# Questions on a minibinder for a Ditrysia fatty-acid binding domain

The target is a lipocalin/cytosolic fatty-acid binding domain-containing protein from Ditrysia.

Target sequence: MDEFLELKYVLVESENFDDYLTFIGIGYFARKVAINLKPVQSLRKNHDGTYSFDFTSSVTSYTITFTPGVEFEEVKPDGVKAKSIITFEGNKMIHIQGEQNGTTSEHVREFYEDQLIVTTTANGFDKTAIRKYQRIY

Starting minibinder sequence: QPRLDASADMAYMIAIRLRRIEGVTIVDDPANGRSTFYFRSRAAFERYKDLLTEVKVDAVLVQ

Here is the predicted structure of the unmutated complex.
């Protein structure tokens, strides 16, 4: 994983992502925003041994800070809480996200020198959402 | 801002912010893949028009 720290990846391709967002209950307008954004993702390691995963778009950015293997709470914009855990396995960052309504999503980020592939599945969703990112040199 | 853990959560947060802009009427046309924001405020229109263009949403300033 250390060889991929601070590399920047921009979204270039999506498959079934609108279907995934529909499955988790995101409305038409929010889905339109999601499928048209081209965010940049980057992972960094902090001095205290935690990791920060950065998302950047033209108008906003946000960061998720975590300890691998340690459960943490996420607060969605509407105040709903989710419990998440992020682990590393080789070149993969595995993010499991559980909401109180019973929805569990898994986002597997597979890092390469020239691309990042994000595979999203969820319990009860019978497709796989795939997003491909290309490295920015 | 609440922390989000996935690119989907960033897009969702942005969409929630956009729907909460005061003085905006939103008209969706899913059959044609279109959404239109009608702004009553020039300040809000100028603030958000570039983001709406990026996400392929029409912005119209009305009085």
């Amino acid at each position: 994983m250390d060889e991929f720290l601070e590399l920047k990846y921009v979204l270039v391709e999506s498959e079934n992502f609108d279907d995934y967002l529909t499955f988790i209950g995101i409305g038409y307008f929010a889905r339109k925003v999601a499928i048209n954004l081209k965010p940049v993702q980057s992972l960094r390691k902090n001095h205290d041994g935690t990791y920060s995963f950065d998302f950047t778009s033209s108008v906003t950015s946000y960061t998720i800070t975590f300890t691998p293997g340690v459960e943490f709470e996420e607060v969605k914009p509407d105040g709903v809480k989710a419990k998440s855990i992020i682990t590393f396995e080789g070149n993969k960052m595995i993010h499991i996200q559980g909401e109180q309504n019973g929805t569990t999503s898994e986002h597997v980020r597979e890092f390469y020198e020239d691309q990042l592939i994000v595979t999203t599945t969820a319990n009860g969703f019978d497709k796989t959402a795939i997003r491909k990112y290309q490295r920015i040199y | 801002q609440p922390r989000l853990d996935a690119s989907a959560d960033m897009a969702y947060m942005i969409a929630i912010r956009l729907r909460r802009i005061e003085g905006v009427t939103i008209v969706d046309d899913p059959a044609n893949g279109r959404s239109t924001f009608y702004f009553r405020s020039r300040a809000a229109f100028e603030r958000y028009k570039d983001l709406l263009t990026e996400v392929k949403v029409d912005a119209v300033l009305v009085q």

Every structure and binding outcome described here is a computational prediction, not a measurement.

## The binder's N-terminal loop and first helix

Briefly, what does P2S+R3P+A15E do to predicted binding? In the starting binder, Pro2 grazes target Lys76, Arg3 has no consistent partner, and Ala15, in the first helix, rests against target Phe29 and Ala30.

It improves predicted binding, so this design becomes the parent, the best so far and the base for further changes. Ser2 hydrogen-bonds to target Glu99, Pro3 brushes target Ile24, Lys76 and Glu99, and Glu15 stays against Phe29. Binder Asp5, Ser7 and Ala8 gain contacts with target Tyr20, Phe17 and Ile26, respectively. Proline may stiffen the loop helpfully, though no single change can be credited.

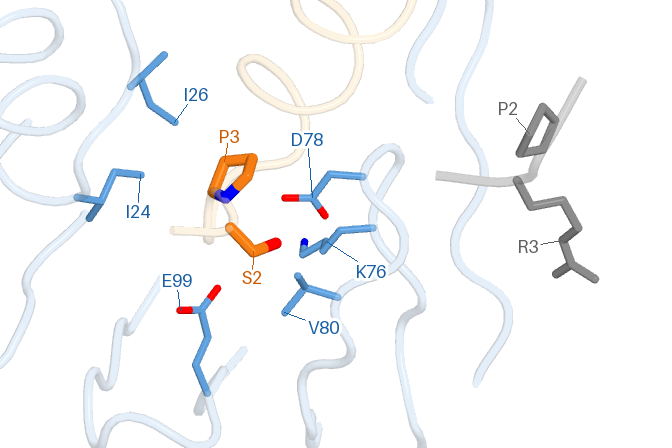
R3P and P2S near target Lys76 and Glu99, with the old binder laid onto the new pose; old side chains are gray, new ones orange and target residues blue. Each close-up shows one of several predicted models, with close polar atoms joined by dashes; the text counts only contacts that most of the models share.

Is it true, as my colleague thinks, that E15A+E54D is predicted to bind more poorly than the parent? Binder Glu15 lies against target Phe29, and Glu54, in the binder's second helix, hydrogen-bonds to target Ser58.

Yes, predicted binding is weaker, and the parent stays. Ala15 touches target Phe29 and Ala30, but Asp54 only skims target Asn36 and Ser58, and binder Ser7 loses its hydrogen bond to target Arg131. Aspartate may be too short to bond with Ser58, although either change could be responsible.

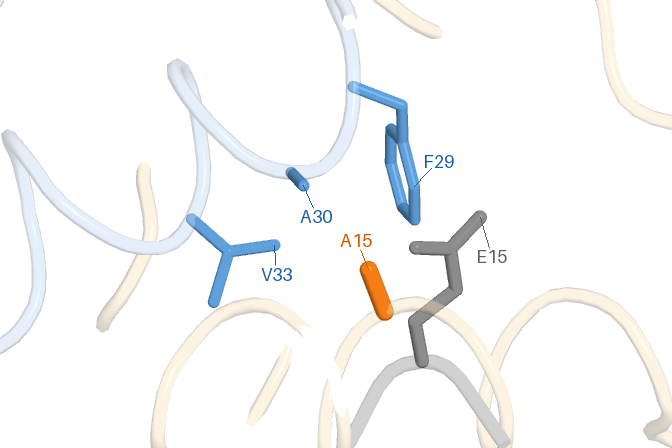
E15A beside target Phe29, Ala30 and Val33.

## Around target Tyr28 and Phe29

Does D28A make the modelled binder–target association less stable? Asp28, in the binder's first strand, sits against target Tyr28.

Yes, the modelled association is far less stable, and the change is dropped. The binder can no longer be placed reliably, so there are no new contacts to read. Alanine lacks the carboxylate, which may support either the Tyr28 contact or the binder's own neighboring loop.

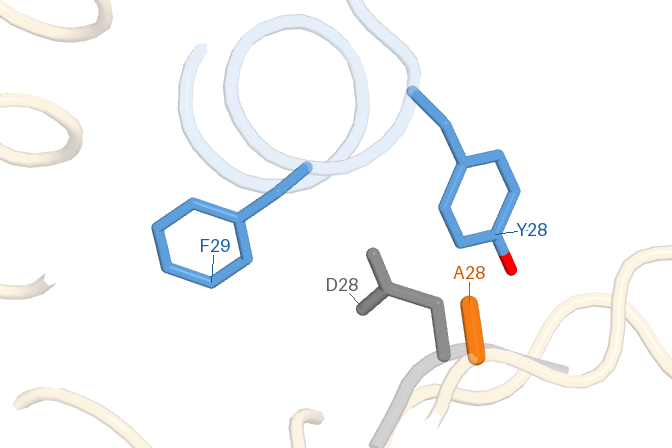
D28A beside target Tyr28 and Phe29.

Can you tell me whether D28F improves or worsens computed binding? It puts an aromatic ring where binder Asp28 meets target Tyr28.

It greatly worsens predicted binding, leaving the parent in place. Aromatic rings can stack, but no trustworthy arrangement of the complex emerges here. Since both a small and a large nonpolar side chain fare badly, aspartate's polarity or particular shape probably matters.

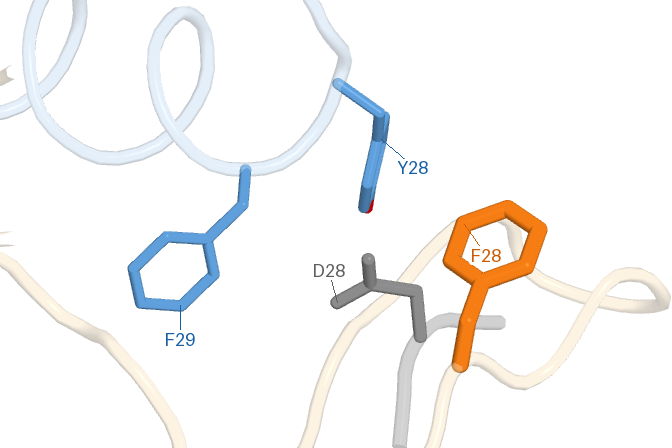
D28F near target Tyr28 and Phe29, with the variant laid onto the earlier design's pose.

A11V+E15D: keep or toss, going by computed binding? In the binder's first helix, Ala11 nestles against target Ala30, Val33 and Ala34, while Glu15 meets target Phe29.

Toss it; predicted binding is far worse, and the binder's position becomes uncertain. Valine may crowd a space suited to a methyl group, and both new residues favor helices less than those they replace. Their effects cannot be separated.

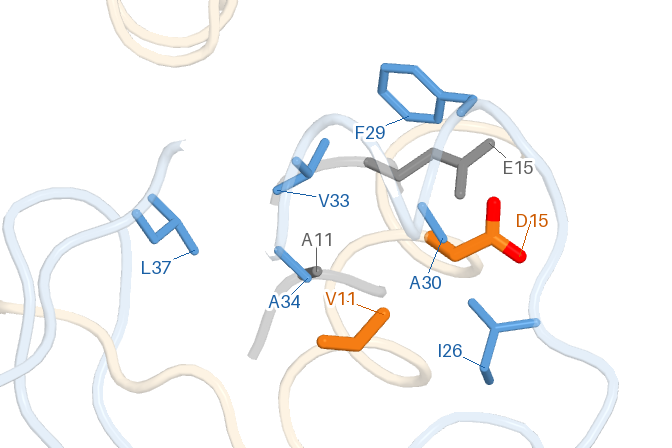
A11V+E15D among target Phe29, Ala30, Val33 and Ala34.

In brief, how is E15H expected to affect binding? This time only the binder glutamate resting on target Phe29 changes.

It impairs predicted binding and is not kept. His15 still touches Phe29, but binder Asp5 and Ala8 lose target Tyr20 and Ile26, and the salt bridge from binder Asp9 to target Lys76 disappears. The ring may shift how the helix sits, though the local contact alone does not explain the result.

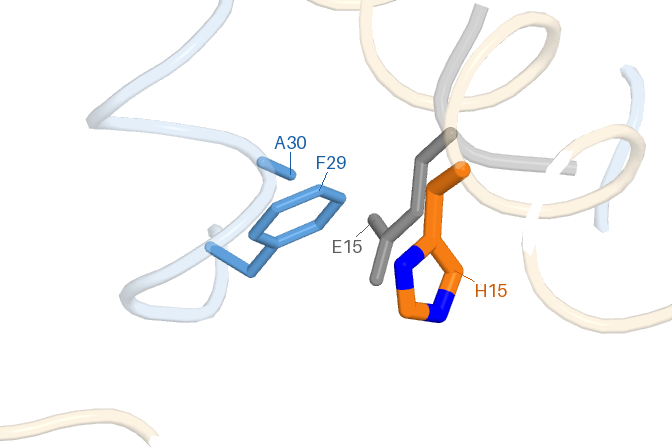
E15H next to target Phe29 and Ala30.

## Around target Val33 and Leu37

My colleague thinks V55A has poorer predicted binding than the parent; what is your opinion? Val55, in the binder's second helix, contacts target Val33 and Leu37 and makes a backbone hydrogen bond to target Asn36.

Computed binding is indeed far weaker, and Val55 stays. The model finds no dependable placement for this design. Removing valine's two methyl groups probably leaves this hydrophobic patch poorly covered.

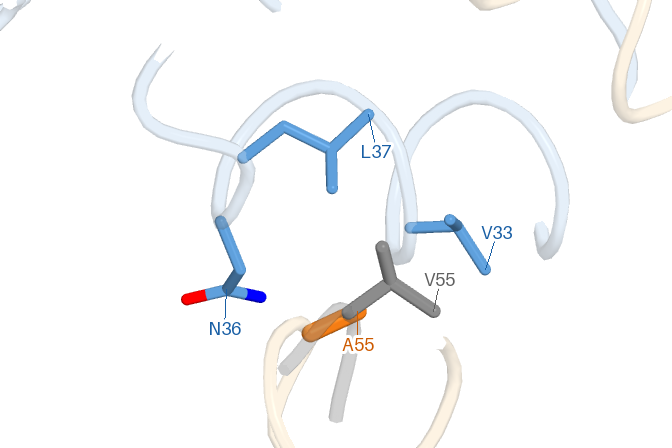
V55A facing target Val33, Asn36 and Leu37.

Does I14T make the modelled association less stable? Ile14 reaches from the binder's first helix to target Val33, Leu37, Val59 and Thr60.

Yes, the complex is predicted to be less stable, so the parent stands. Thr14 retains Val33 and Val59 but gives up Leu37 and Thr60, and binder Ile26 loses target Phe29. A smaller, more polar side chain seems a poor match for this largely nonpolar surface.

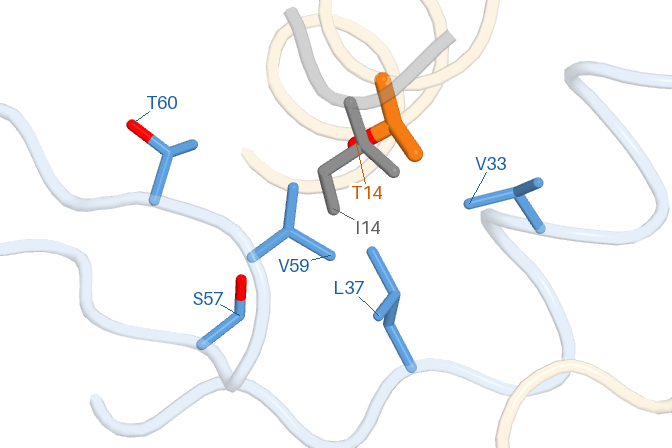
I14T among target Val33, Leu37, Val59 and Thr60.

## Along the binder's first helix and the loop before it

Can you tell me whether A6L+I14E+R19E is expected to help or harm binding? Binder Ala6 contacts target Phe55 and Tyr62, Ile14 meets the patch around target Val33 and Val59, and Arg19 only grazes target Phe29.

It harms predicted binding severely and is discarded. No reliable complex is available to inspect. Burying a charge at position 14 is a plausible cause, consistent with the threonine result, but the bulkier Leu6 or the charge reversal at position 19 could contribute.

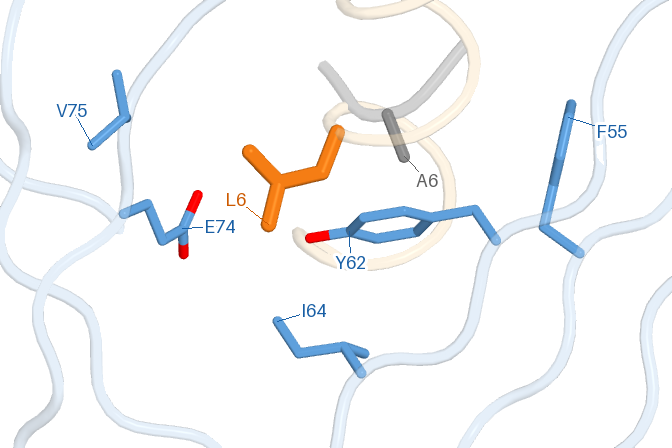
A6L near target Phe55, Tyr62 and Ile64.

A6P+I16R: keep or toss, as far as computed binding goes? Binder Ala6 lies against target Phe55 and Tyr62, while binder Ile16 makes no lasting target contact.

Keep it; predicted binding improves, and this becomes the parent. Pro6 holds both aromatic contacts, and Arg16 hydrogen-bonds to the backbone of target Pro77, although binder Ala8 and Asp9 lose target Ile26 and Lys76. Proline often suits the start of a helix, and arginine offers a long polar reach, so either could account for the gain.

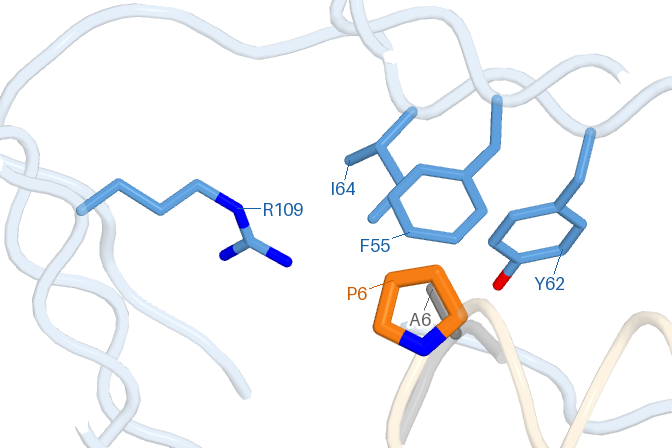
A6P near target Phe55, Tyr62, Ile64 and Arg109.

Briefly, what about S2P+L4A+I14L and predicted binding? Binder Ser2 now touches target Ile24, Leu4 has a backbone hydrogen bond to target Gln97, and Ile14 contacts target Val33, Leu37 and Thr60.

Computed binding improves, and all three changes pass into the parent. The restored Pro2 makes only glancing contacts, Ala4 has backbone hydrogen bonds to target Gln97 and His107, and Leu14 meets target Val33 and Val59. Binder Leu51 also gains target Ser58. A smaller residue 4 may let the loop settle closer while leucine keeps position 14 hydrophobic, but the individual contributions are unknown.

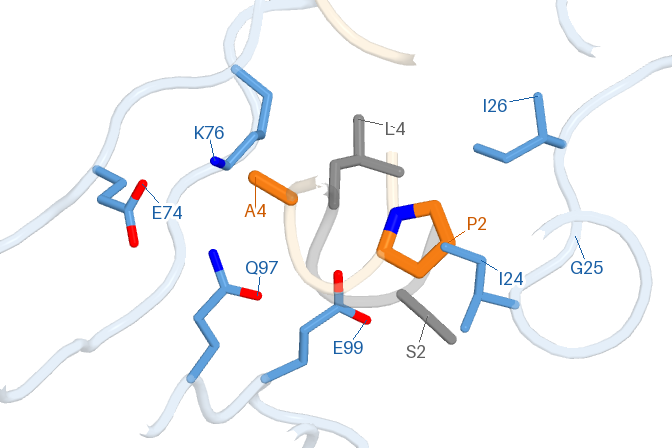
L4A and S2P near target Ile24, Lys76, Gln97 and Glu99.

## The binder's second strand

Is F37V expected to bind more poorly than the parent, as my colleague thinks? Binder Phe37 has no persistent target contact in this parent.

No, it is predicted to bind more strongly and becomes the parent. Val37 rests against target Phe29, though binder Lys56 loses its backbone hydrogen bond to target Lys32. Valine favors strands, and its smaller size may let this one fit better around the target's ring. Here the gain belongs to a single change.

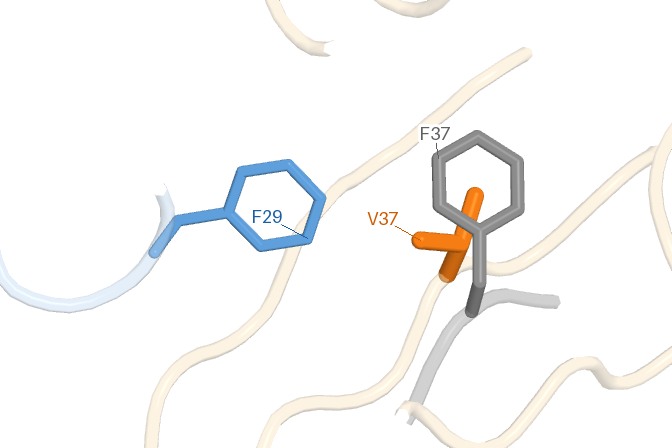
F37V beside target Phe29.

## The binder's helices and flanking loops

Does M10F+Y12R+K56G make the modelled association less stable? Binder Met10 lies along the target stretch from Phe55 to Tyr62, Tyr12 touches target Ile26 and Ala30, and Lys56 touches target Asn36.

No, predicted stability is about the same, and the parent is retained. Phe10 covers much the same stretch and reaches target Pro77. Arg12 keeps Ile26 and forms a salt bridge with target Asp78, while Gly56 makes a backbone hydrogen bond to target Lys32. However, binder Asp9 now sits close to the like-charged Asp78, so gains and costs may cancel.

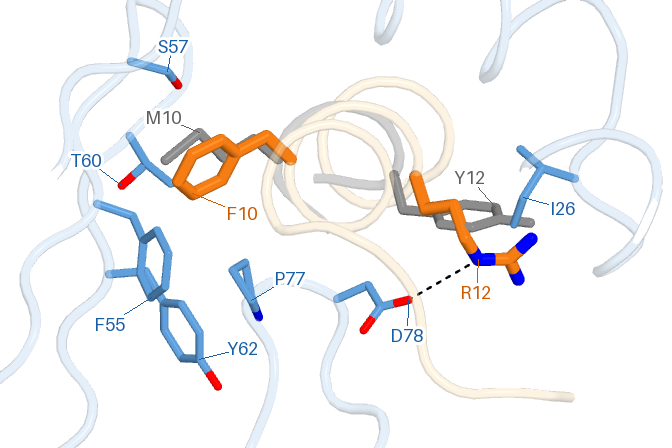
M10F and Y12R among target Ile26, Phe55, Tyr62, Pro77 and Asp78.

Can you tell me whether P3R+R17K+V57Y improves or worsens computed binding? Binder Pro3 contacts target Ala82 and Glu99, Arg17 hydrogen-bonds to the backbone of target Val59, and Val57 leans on target Phe29.

It worsens predicted binding and is set aside. Arg3 adds target Lys76 and a hydrogen bond to the backbone of target Gly98, and Tyr57 adds target Lys32, but Lys17 has no regular partner. Binder Gly33 and Arg34 lose their backbone bonds to target Lys32 and Tyr28, and binder Val37 leaves Phe29. The bulky tyrosine may displace the second strand, though the other changes could matter too.

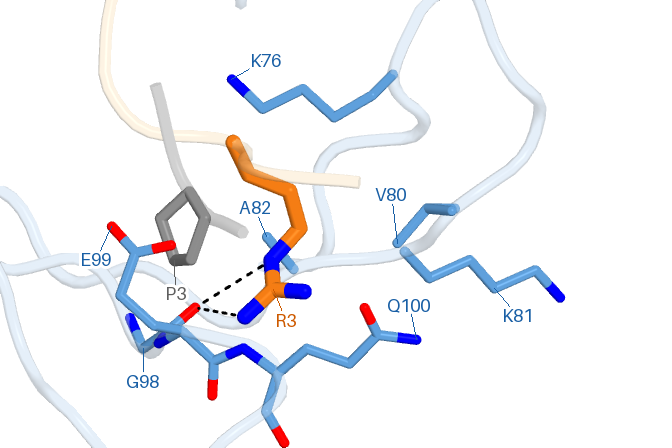
P3R near target Lys76, Ala82, Gly98 and Glu99.

V55T: keep or toss for modelled binding? Binder Val55 touches target Val33, Asn36 and Leu37, with a backbone hydrogen bond to Asn36.

Either would do; predicted binding is about the same, and the parent keeps valine. Thr55 preserves the Val33 and Leu37 contacts and the backbone bond. Threonine is branched like valine and similar in size, so the contrast with alanine suggests that filling this space matters more than being wholly nonpolar.

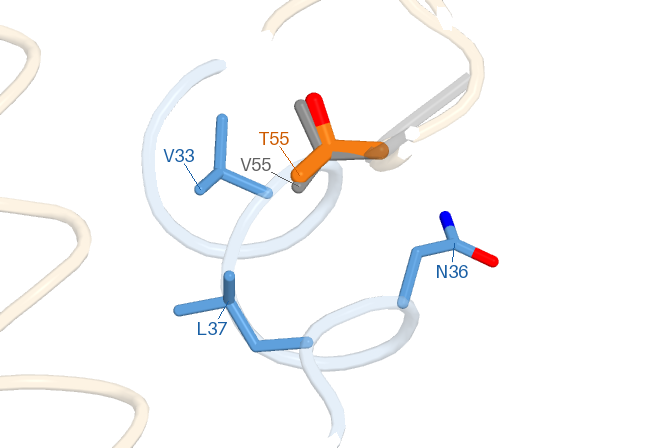
V55T facing target Val33, Asn36 and Leu37.

In short, what does S7Y+V57T do to predicted binding? Binder Ser7 touches target Phe17 and Ala34 and hydrogen-bonds to target Arg131, while binder Val57 meets target Phe29.

It impairs computed binding, so neither change is carried forward. Tyr7 contacts target Phe17 and Pro39 and bonds to target Tyr133 instead of Arg131. Thr57 keeps Phe29 and adds target Lys32, but binder Met10 loses target Thr56 and Val59. The larger residue 7 may nudge the helix aside, although its effect is not isolated.

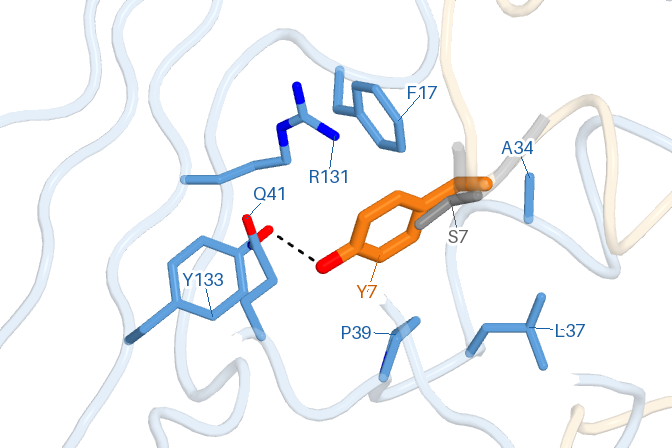
S7Y among target Phe17, Pro39, Arg131 and Tyr133.

Would you agree with my colleague that D28Y+K56Y is predicted to bind more poorly than the parent? Binder Asp28 rests against target Tyr28, and binder Lys56 against target Asn36.

Yes, binding is expected to be weaker, and the parent stays. Both tyrosines keep those partners, and Tyr56 adds a backbone hydrogen bond to target Lys32. Yet binder Pro30 loses target Tyr28, and the backbone bonds from binder Gly33 and Arg34 to the target vanish. This fits the idea that Asp28 helps organize the adjoining loop, though K56Y may share the blame.

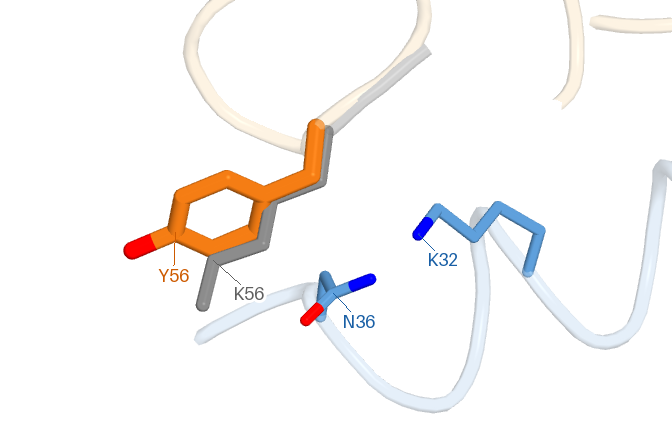
K56Y beside target Lys32 and Asn36.

## The whole interface

Which design comes out best overall?

It is the one produced by the F37V step, with far better predicted binding than the start and a confidently modelled interface. It carries R3P+L4A+A6P+I14L+A15E+I16R+F37V, position 2 having returned to proline.

Final sequence: QPPADPSADMAYMLERRLRRIEGVTIVDDPANGRSTVYFRSRAAFERYKDLLTEVKVDAVLVQ

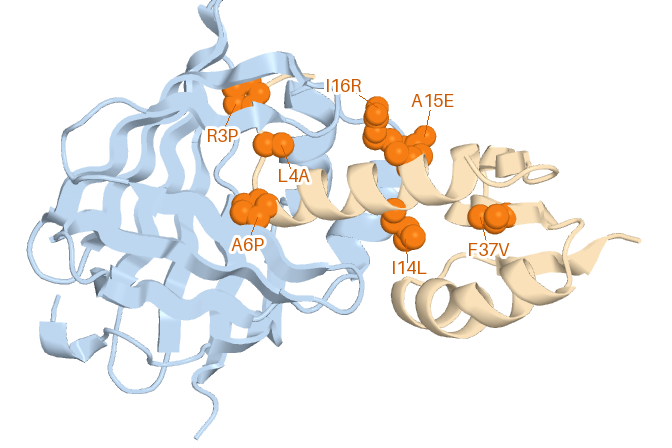
The final complex, with the target pale blue, the binder pale orange and side chains that differ from the start as orange spheres.

What does this target want from a binder?

The predictions favor a closely fitting first helix: small Ser7 bonding to target Arg131, Met10 along target Phe55 to Tyr62, small Ala11 against target Ala30, Val33 and Ala34, and a hydrophobic leucine or isoleucine at 14. Around target Phe29, they favor glutamate over histidine at binder position 15 and valine over phenylalanine at 37, with binder Leu18, Ile26 and Val57 supplying further nonpolar contact.

They also favor aspartate at binder position 28, beside target Tyr28, and a branched valine or threonine at 55, against target Val33 and Leu37. Binder Pro3, Ala4, Pro6 and Arg16 are supported only as parts of combined changes.

The predictions argue against alanine or aromatic residues at binder position 28, alanine at 55 and polar residues at 14. Less certainly, they disfavor extra bulk at 7 and 11, and changes that win new contacts at the cost of the backbone hydrogen bonds from binder Gly33 and Arg34 to target Lys32 and Tyr28.